# Designing a minibinder against a gammaproteobacterial N-acetyltransferase domain-containing protein

Target sequence: MEVVEASPDLAPMLASYAKECFDSGIPKYENVELNPEAYLSGLVERSKATSELPNGYLPSTTYYCISNSEILGAIRVRTGTNANVENVIGHVGYETKPSVRGKGVASFLLAWVRDHVVTDSVIVTCSIDNPASQKVIENCGGEYLGNYTDDNEGTVRRYRLART

Starting binder sequence: KRELSDEELDALFKEAQKEIEKKYGMDPEIVSVSVKALSDDDDDDDDDDDYLYTFPFYTPDDDYDDGPYMYYIRV

Folding the sequences together gives this model.
């Protein structure tokens, strides 16, 4: 397994990944397989943004876990902060495609970001109903900070993840 | 076969904005547009090619800050 920053060169692999993710119910990947180059270019532009994006979005950089010419998962690292990031979604978000869940891809990605991207520390969260994600964060060395309850997302566990 | 004129592209952009607002709620912001020909057939049938117009956008209803999303129109 290796980690690669998003770029348009990944378009063929992203098309397959996006289709599997959308078919499994991840709405943000709708239509992405039809023009994966445009999606990847958008991610590159988001990573270069120097101010807040439309609708209060933060700049972010996306990295993919790749094995055998397949994207297995993605991790996003947001730059800057706001109340929603601090309390609910964290500075880091990750996913794996359904066919490879439970195979350590999320842990690999989170540890890689902890070691190569985090400069001091970041907030990472998981739903209280998601013990798999809780285990990923704790095994990567997340320090528990307590819970936060959001009207839309319910209760999340909040962790600080420090660079090692 | 030809790419849309500026007037036609503006109309397509307005259509995309309307459909995204209908599906995803008020105040989406389309941040760019790209065009892609859907045929790579090199023979003489170029005038039957479809074009895919892709509209990356952000919506205020994205609780996970996972944008951009993609909307497309085939012409």
């Amino acid at each position: 397994m290796e980690v690669v920053e998003a770029s348009p060169d990944l378009a063929p692999m992203l098309a397959s990944y996006a289709k599997e993710c959308f078919d499994s119910g991840i709405p943000k990947y709708e239509n992405v397989e039809l023009n994966p180059e445009a999606y990847l270019s958008g991610l590159v532009e988001r990573s270069k943004a120097t101010s807040e994006l439309p609708n209060g979005y933060l700049p972010s950089t996306t990295y993919y876990c790749i094995s055998n010419s397949e994207i297995l998962g993605a991790i996003r690292v947001r730059t800057g902060t706001n109340a929603n990031v601090e309390n609910v979604i964290g500075h880091v978000g990750y996913e794996t495609k359904p066919s490879v869940r439970g195979k350590g891809v999320a842990s690999f990605l989170l540890a890689w970001v902890r070691d190569h991207v985090v400069t001091d520390s970041v907030i990472v969260t998981c739903s209280i109903d998601n013990p798999a994600s809780q285990k990923v964060i704790e095994n990567c060395g997340g320090e528990y900070l307590g819970n936060y309850t959001d009207d839309n997302e319910g209760t999340v566990r909040r962790y600080r993840l420090a660079r090692t | 076969k030809r790419e849309l004129s500026d007037e036609e592209l503006d109309a397509l952009f307005k259509e995309a904005q309307k459909e995204i607002e209908k599906k995803y709620g008020m105040d989406p912001e389309i941040v760019s547009v790209s065009v892609k020909a859907l045929s790579d057939d090199d023979d003489d049938d170029d005038d039957d090619d479809d074009y895919l117009y892709t509209f990356p956008f952000y919506t205020p209803d994205d609780d996970y800050d996972d944008g951009p999303y993609m909307y497309y129109i085939r012409v």

All structures and binding effects described here are computed predictions, and none has been measured.

## The acidic loop and its flanks

What happens when the starting binder takes P to R at position 68 and Y to W at position 71? The variant comes out behind in the prediction. In the loop, P68 only grazes target Y39 and L43, whereas R68 rests on target G42. Strand position 71 makes no lasting contact with either side chain. Hydrogen bonds to target N55, Y57 and R46 disappear elsewhere, so the loop may be disturbed, though neither replacement can be singled out.

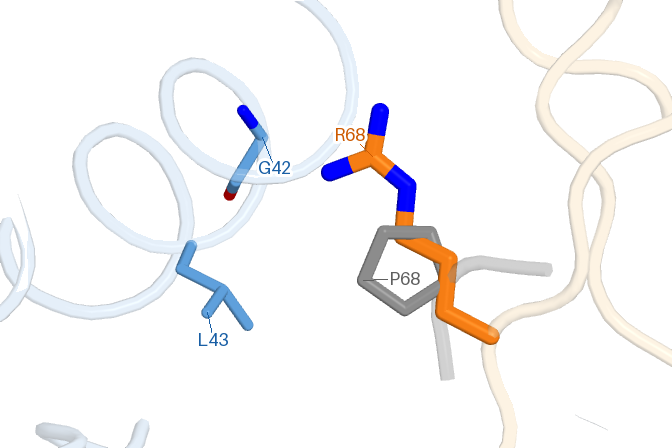
P to R at position 68 near target G42 and L43, with the old side chain gray, the new one orange and target residues blue. Throughout, dashed lines are the polar contacts of just the one model drawn; a bond that most other predictions lack is treated as absent in the text.

How do Y to K at position 58 and D to R at position 66 fare together? The predicted effect is strongly negative. In the parent (the best design so far), strand residue Y58 lies against target P54 and Y57, and loop residue D66 forms a salt bridge with target K28. The variant has no reliable placement. Losing the ring and reversing the charge could both contribute.

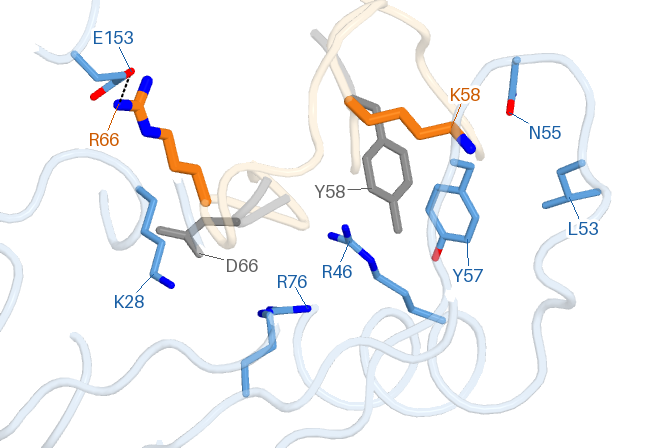
Y to K at position 58 and D to R at position 66, with target K28, R46, Y57 and R76.

What about D to R at position 65 alone? It comes out far behind in the prediction. The parent's D65 reaches from the loop to form salt bridges with target R46 and R78, while touching target Y57 and I89. No convincing complex emerges with arginine, which would probably be repelled by this positive patch.

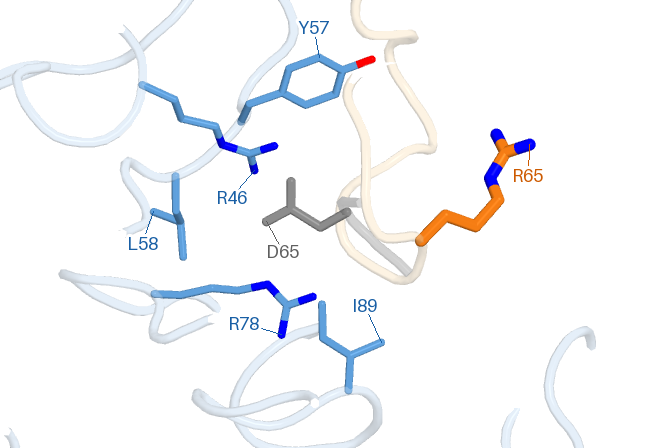
D to R at position 65, with target R46, Y57, R78 and I89.

What follows from D to V at position 65 with Y to E at position 71? The predicted effect is strongly negative, and the binder's placement is uncertain. Valine cannot form the salt bridges of D65, which suggests that the acid itself matters. However, the replacement at position 71 might also unsettle the binder's third strand.

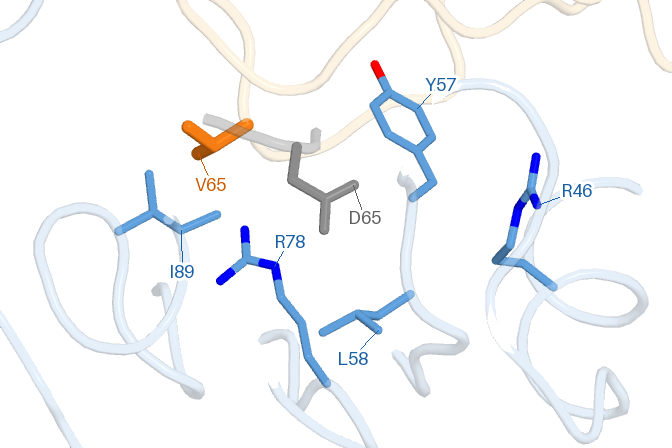
D to V at position 65, with target R46, Y57, R78 and I89.

## Along the strands

How does the third strand respond to Y to P at position 72? This trial falls far behind in the prediction, with no dependable docking. The parent's Y72 leans on target N31. Proline removes both the ring and a backbone hydrogen-bond donor, so it may damage the strand as well as the contact.

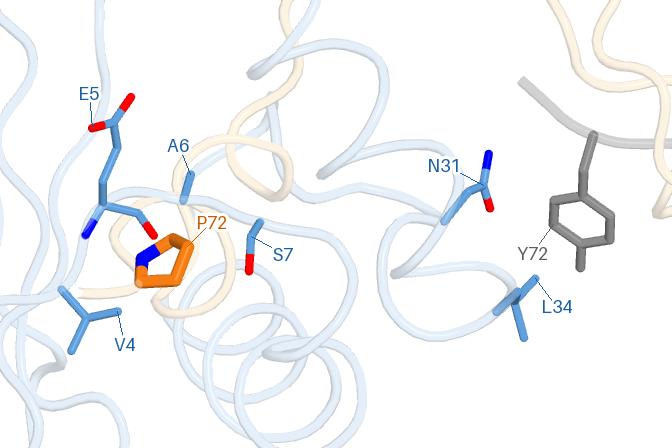
Y to P at position 72, laid onto the parent's pose, with target N31 and L34.

What does Y to M at position 58 do? Its predicted effect is negative. Y58 covers target P54 and Y57 and hydrogen-bonds through its backbone to target N55, while the variant cannot be placed with confidence. A flat ring seems to suit this surface better than a flexible chain, which also fits the earlier lysine trial.

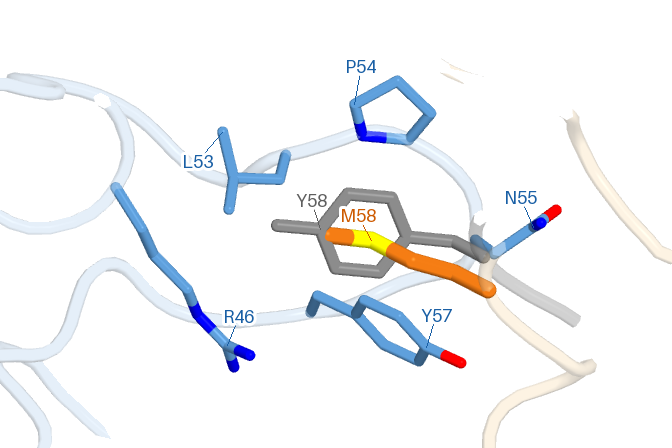
Y to M at position 58, with target P54, N55 and Y57.

Where does T to E at position 54 leave the design? It comes out far behind in the prediction. From the second strand, T54 hydrogen-bonds to target N35 and sits against target A38. The variant finds no trustworthy pose, perhaps because a longer, charged side chain cannot fit so close to the target's helix.

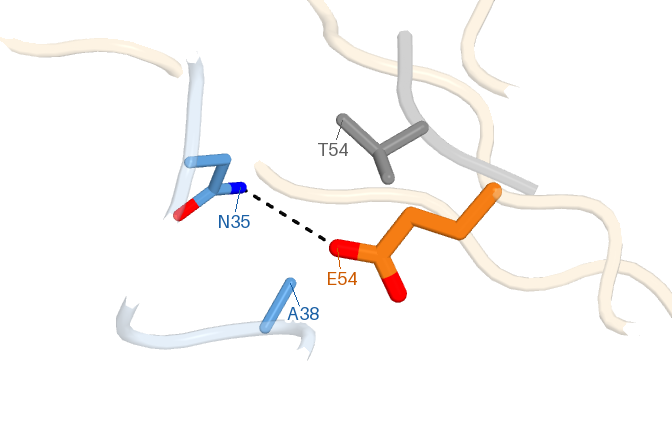
T to E at position 54, with target N35 and A38.

And L to A at position 52, on the same strand? The predicted effect is negative. L52 meets target L34 in a hydrophobic contact that alanine does not keep. Binder P68 settles onto target Y39 and L43, but binder K36 and Y58 lose hydrogen bonds. The leucine probably helps seat this end of the sheet.

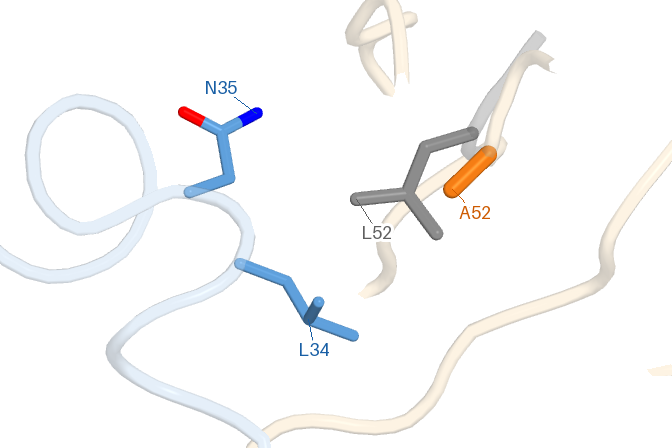
L to A at position 52, with target L34 and N35.

## Contacts around the target's P54, K28 and their neighbors

What comes of E to L at position 29 with D to H at position 66? The pair comes out behind in the prediction, without a reliable pose. In the parent, E29 on the first strand touches target P54, and D66 pairs with target K28. Losing that salt bridge is a plausible cause, but the replacements are not tested separately.

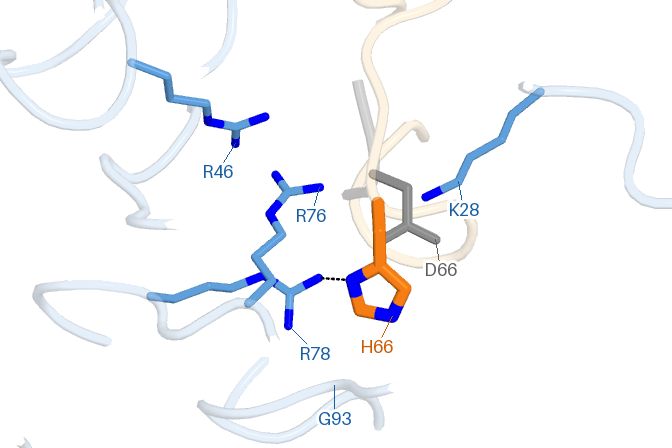
D to H at position 66, with target K28, R46, R76 and R78.

How about K to R at position 23 with T to H at position 59? The prediction is essentially unchanged, and the parent stays. On the binder's helix, R23 keeps the salt bridge that K23 makes with target E30. In the loop, H59 keeps the backbone hydrogen bond to target Y57. Some contacts with target N55 vanish at little apparent cost.

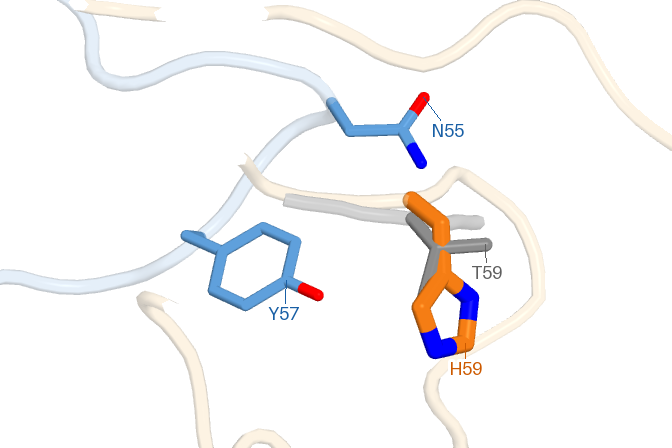
T to H at position 59, with target N55 and Y57.

What is the effect of M to H at position 70? It is negative in the prediction. Both side chains reach from the third strand to target Y39, but binder D65 loses its backbone hydrogen bond to target R46 and its packing on target R78. The stiffer, more polar histidine may seat the neighboring loop less well.

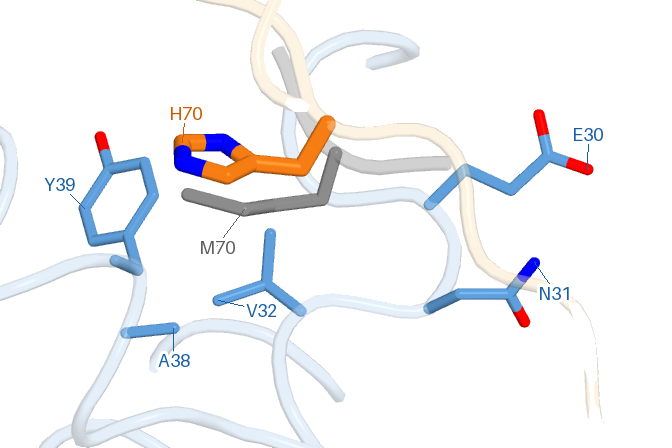
M to H at position 70, with target N31, A38 and Y39.

## The second strand, the loop and the helix

What happens with P to L at position 56 and D to L at position 62? The design comes out far ahead in the prediction and becomes the parent, carrying both replacements forward. P56 has no stable target contact, whereas L56 packs against target Y39. In the loop, L62 gives up the hydrogen bond of D62 to target Y57 but rests against both Y57 and N84 of the target.

Added hydrophobic contact is a likely explanation, and removing proline may also help the strand, but the credit cannot be divided. The loop rearranges too, with binder D66 now bridging target R46 and R78.

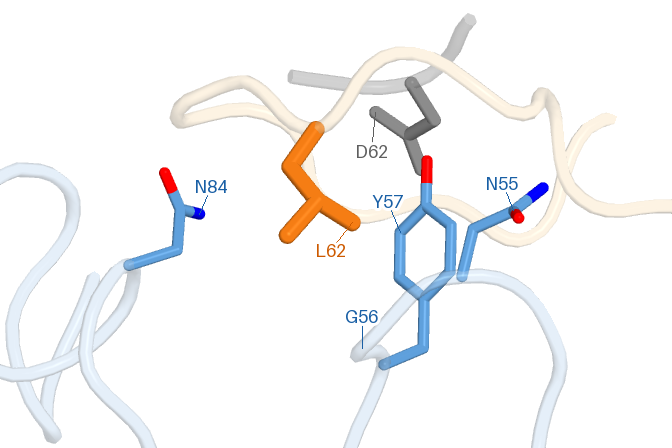
D to L at position 62, with target G56, Y57 and N84.

How does this parent take K to Y at position 23 with D to F at position 66? The predicted effect is strongly negative, and the binder shifts on the target. Y23 loses the salt bridge to target E30. F66 lies against target R76 and G93, abandoning the salt bridges to target R46 and R78. Either loss of charge pairing could be responsible.

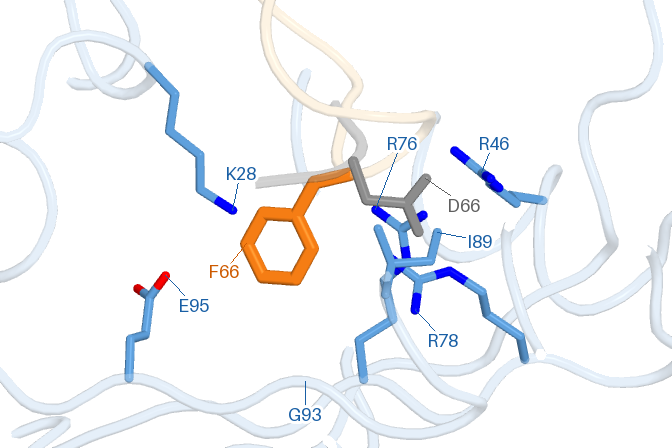
D to F at position 66, with target R46, R76, R78 and G93.

What does L to R at position 52 bring? It comes out behind in the prediction. R52 still touches target L34 and adds a hydrogen bond to its backbone, but binder K36 loses its own bond there, and binder L56 leaves target Y39. Together with the alanine trial, this suggests that the position prefers a sizable nonpolar side chain.

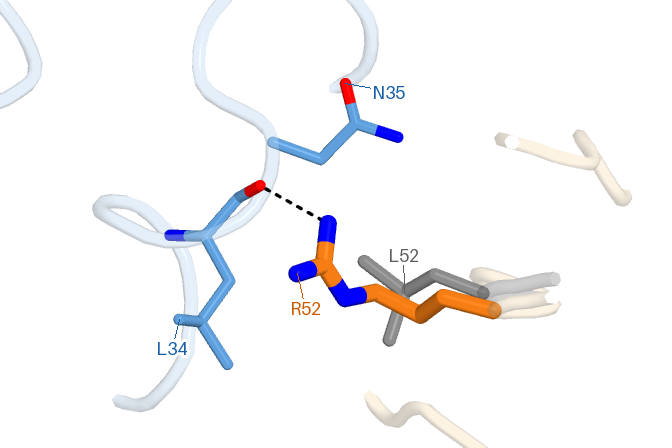
L to R at position 52, with target L34 and N35.

How do L to K at position 56 and D to R at position 61 compare with the parent? Their predicted effect is strongly negative. K56 gives up the packing on target Y39 and only brushes target G42 and E45. In the loop, R61 loses the backbone hydrogen bond that D61 makes to target Y57. Both losses may count, and the trial does not separate them.

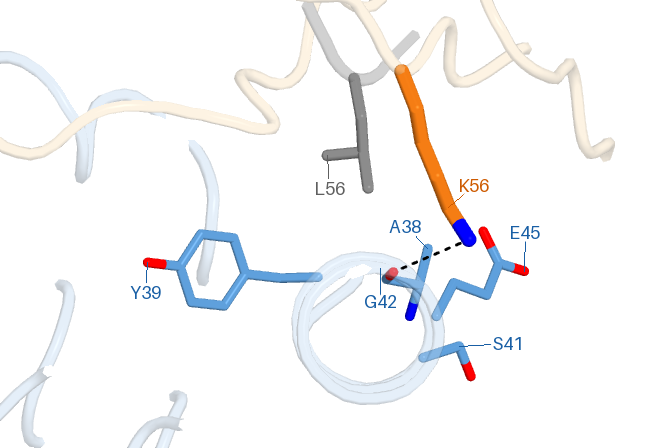
L to K at position 56, with target Y39, G42 and E45.

What about T to L at position 59? It comes out ahead in the prediction and is kept. L59 retains the backbone hydrogen bond to target Y57 but loses threonine's additional hydrogen bond to that residue. A few contacts elsewhere also disappear, so the contacts do not explain the gain.

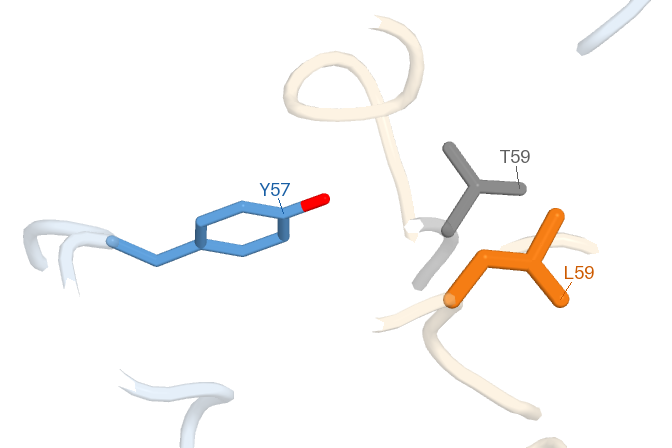
T to L at position 59, with target Y57.

## What the target wants

The best design carries leucine at positions 56, 59 and 62, and comes out far ahead of the start in the prediction.

Final binder sequence: KRELSDEELDALFKEAQKEIEKKYGMDPEIVSVSVKALSDDDDDDDDDDDYLYTFLFYLPDLDYDDGPYMYYIRV

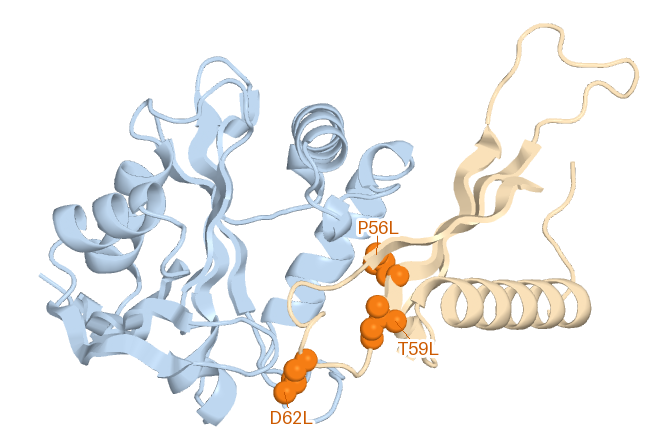
The whole final complex, with the target pale blue, the binder pale orange and side chains that differ from the start as orange spheres.

The predictions favor an acidic loop facing the target's positive patch. In the final model, binder D65 pairs with target R46 and R78, and binder D66 with target K28 and R76. The evidence is most direct at position 65, since position 66 is only changed alongside other replacements.

Around that loop, they favor mostly nonpolar packing: binder L52 on target L34, binder M70 on target Y39, and the ring of binder Y58 on target P54 and Y57. Binder L56 and L62, supported as a pair, add contact with target Y39 and Y57. They also favor a compact hydrogen-bonding threonine at position 54, tyrosine at 72 and leucine at 59. A positive side chain at position 23 keeps the salt bridge to target E30.

The changes to avoid, according to the predictions, are removing or reversing the charge at positions 65 and 66, putting charge at 52, 54 or possibly 56, shrinking L52, trading away the ring at 58, and placing histidine at 70 or proline at 72.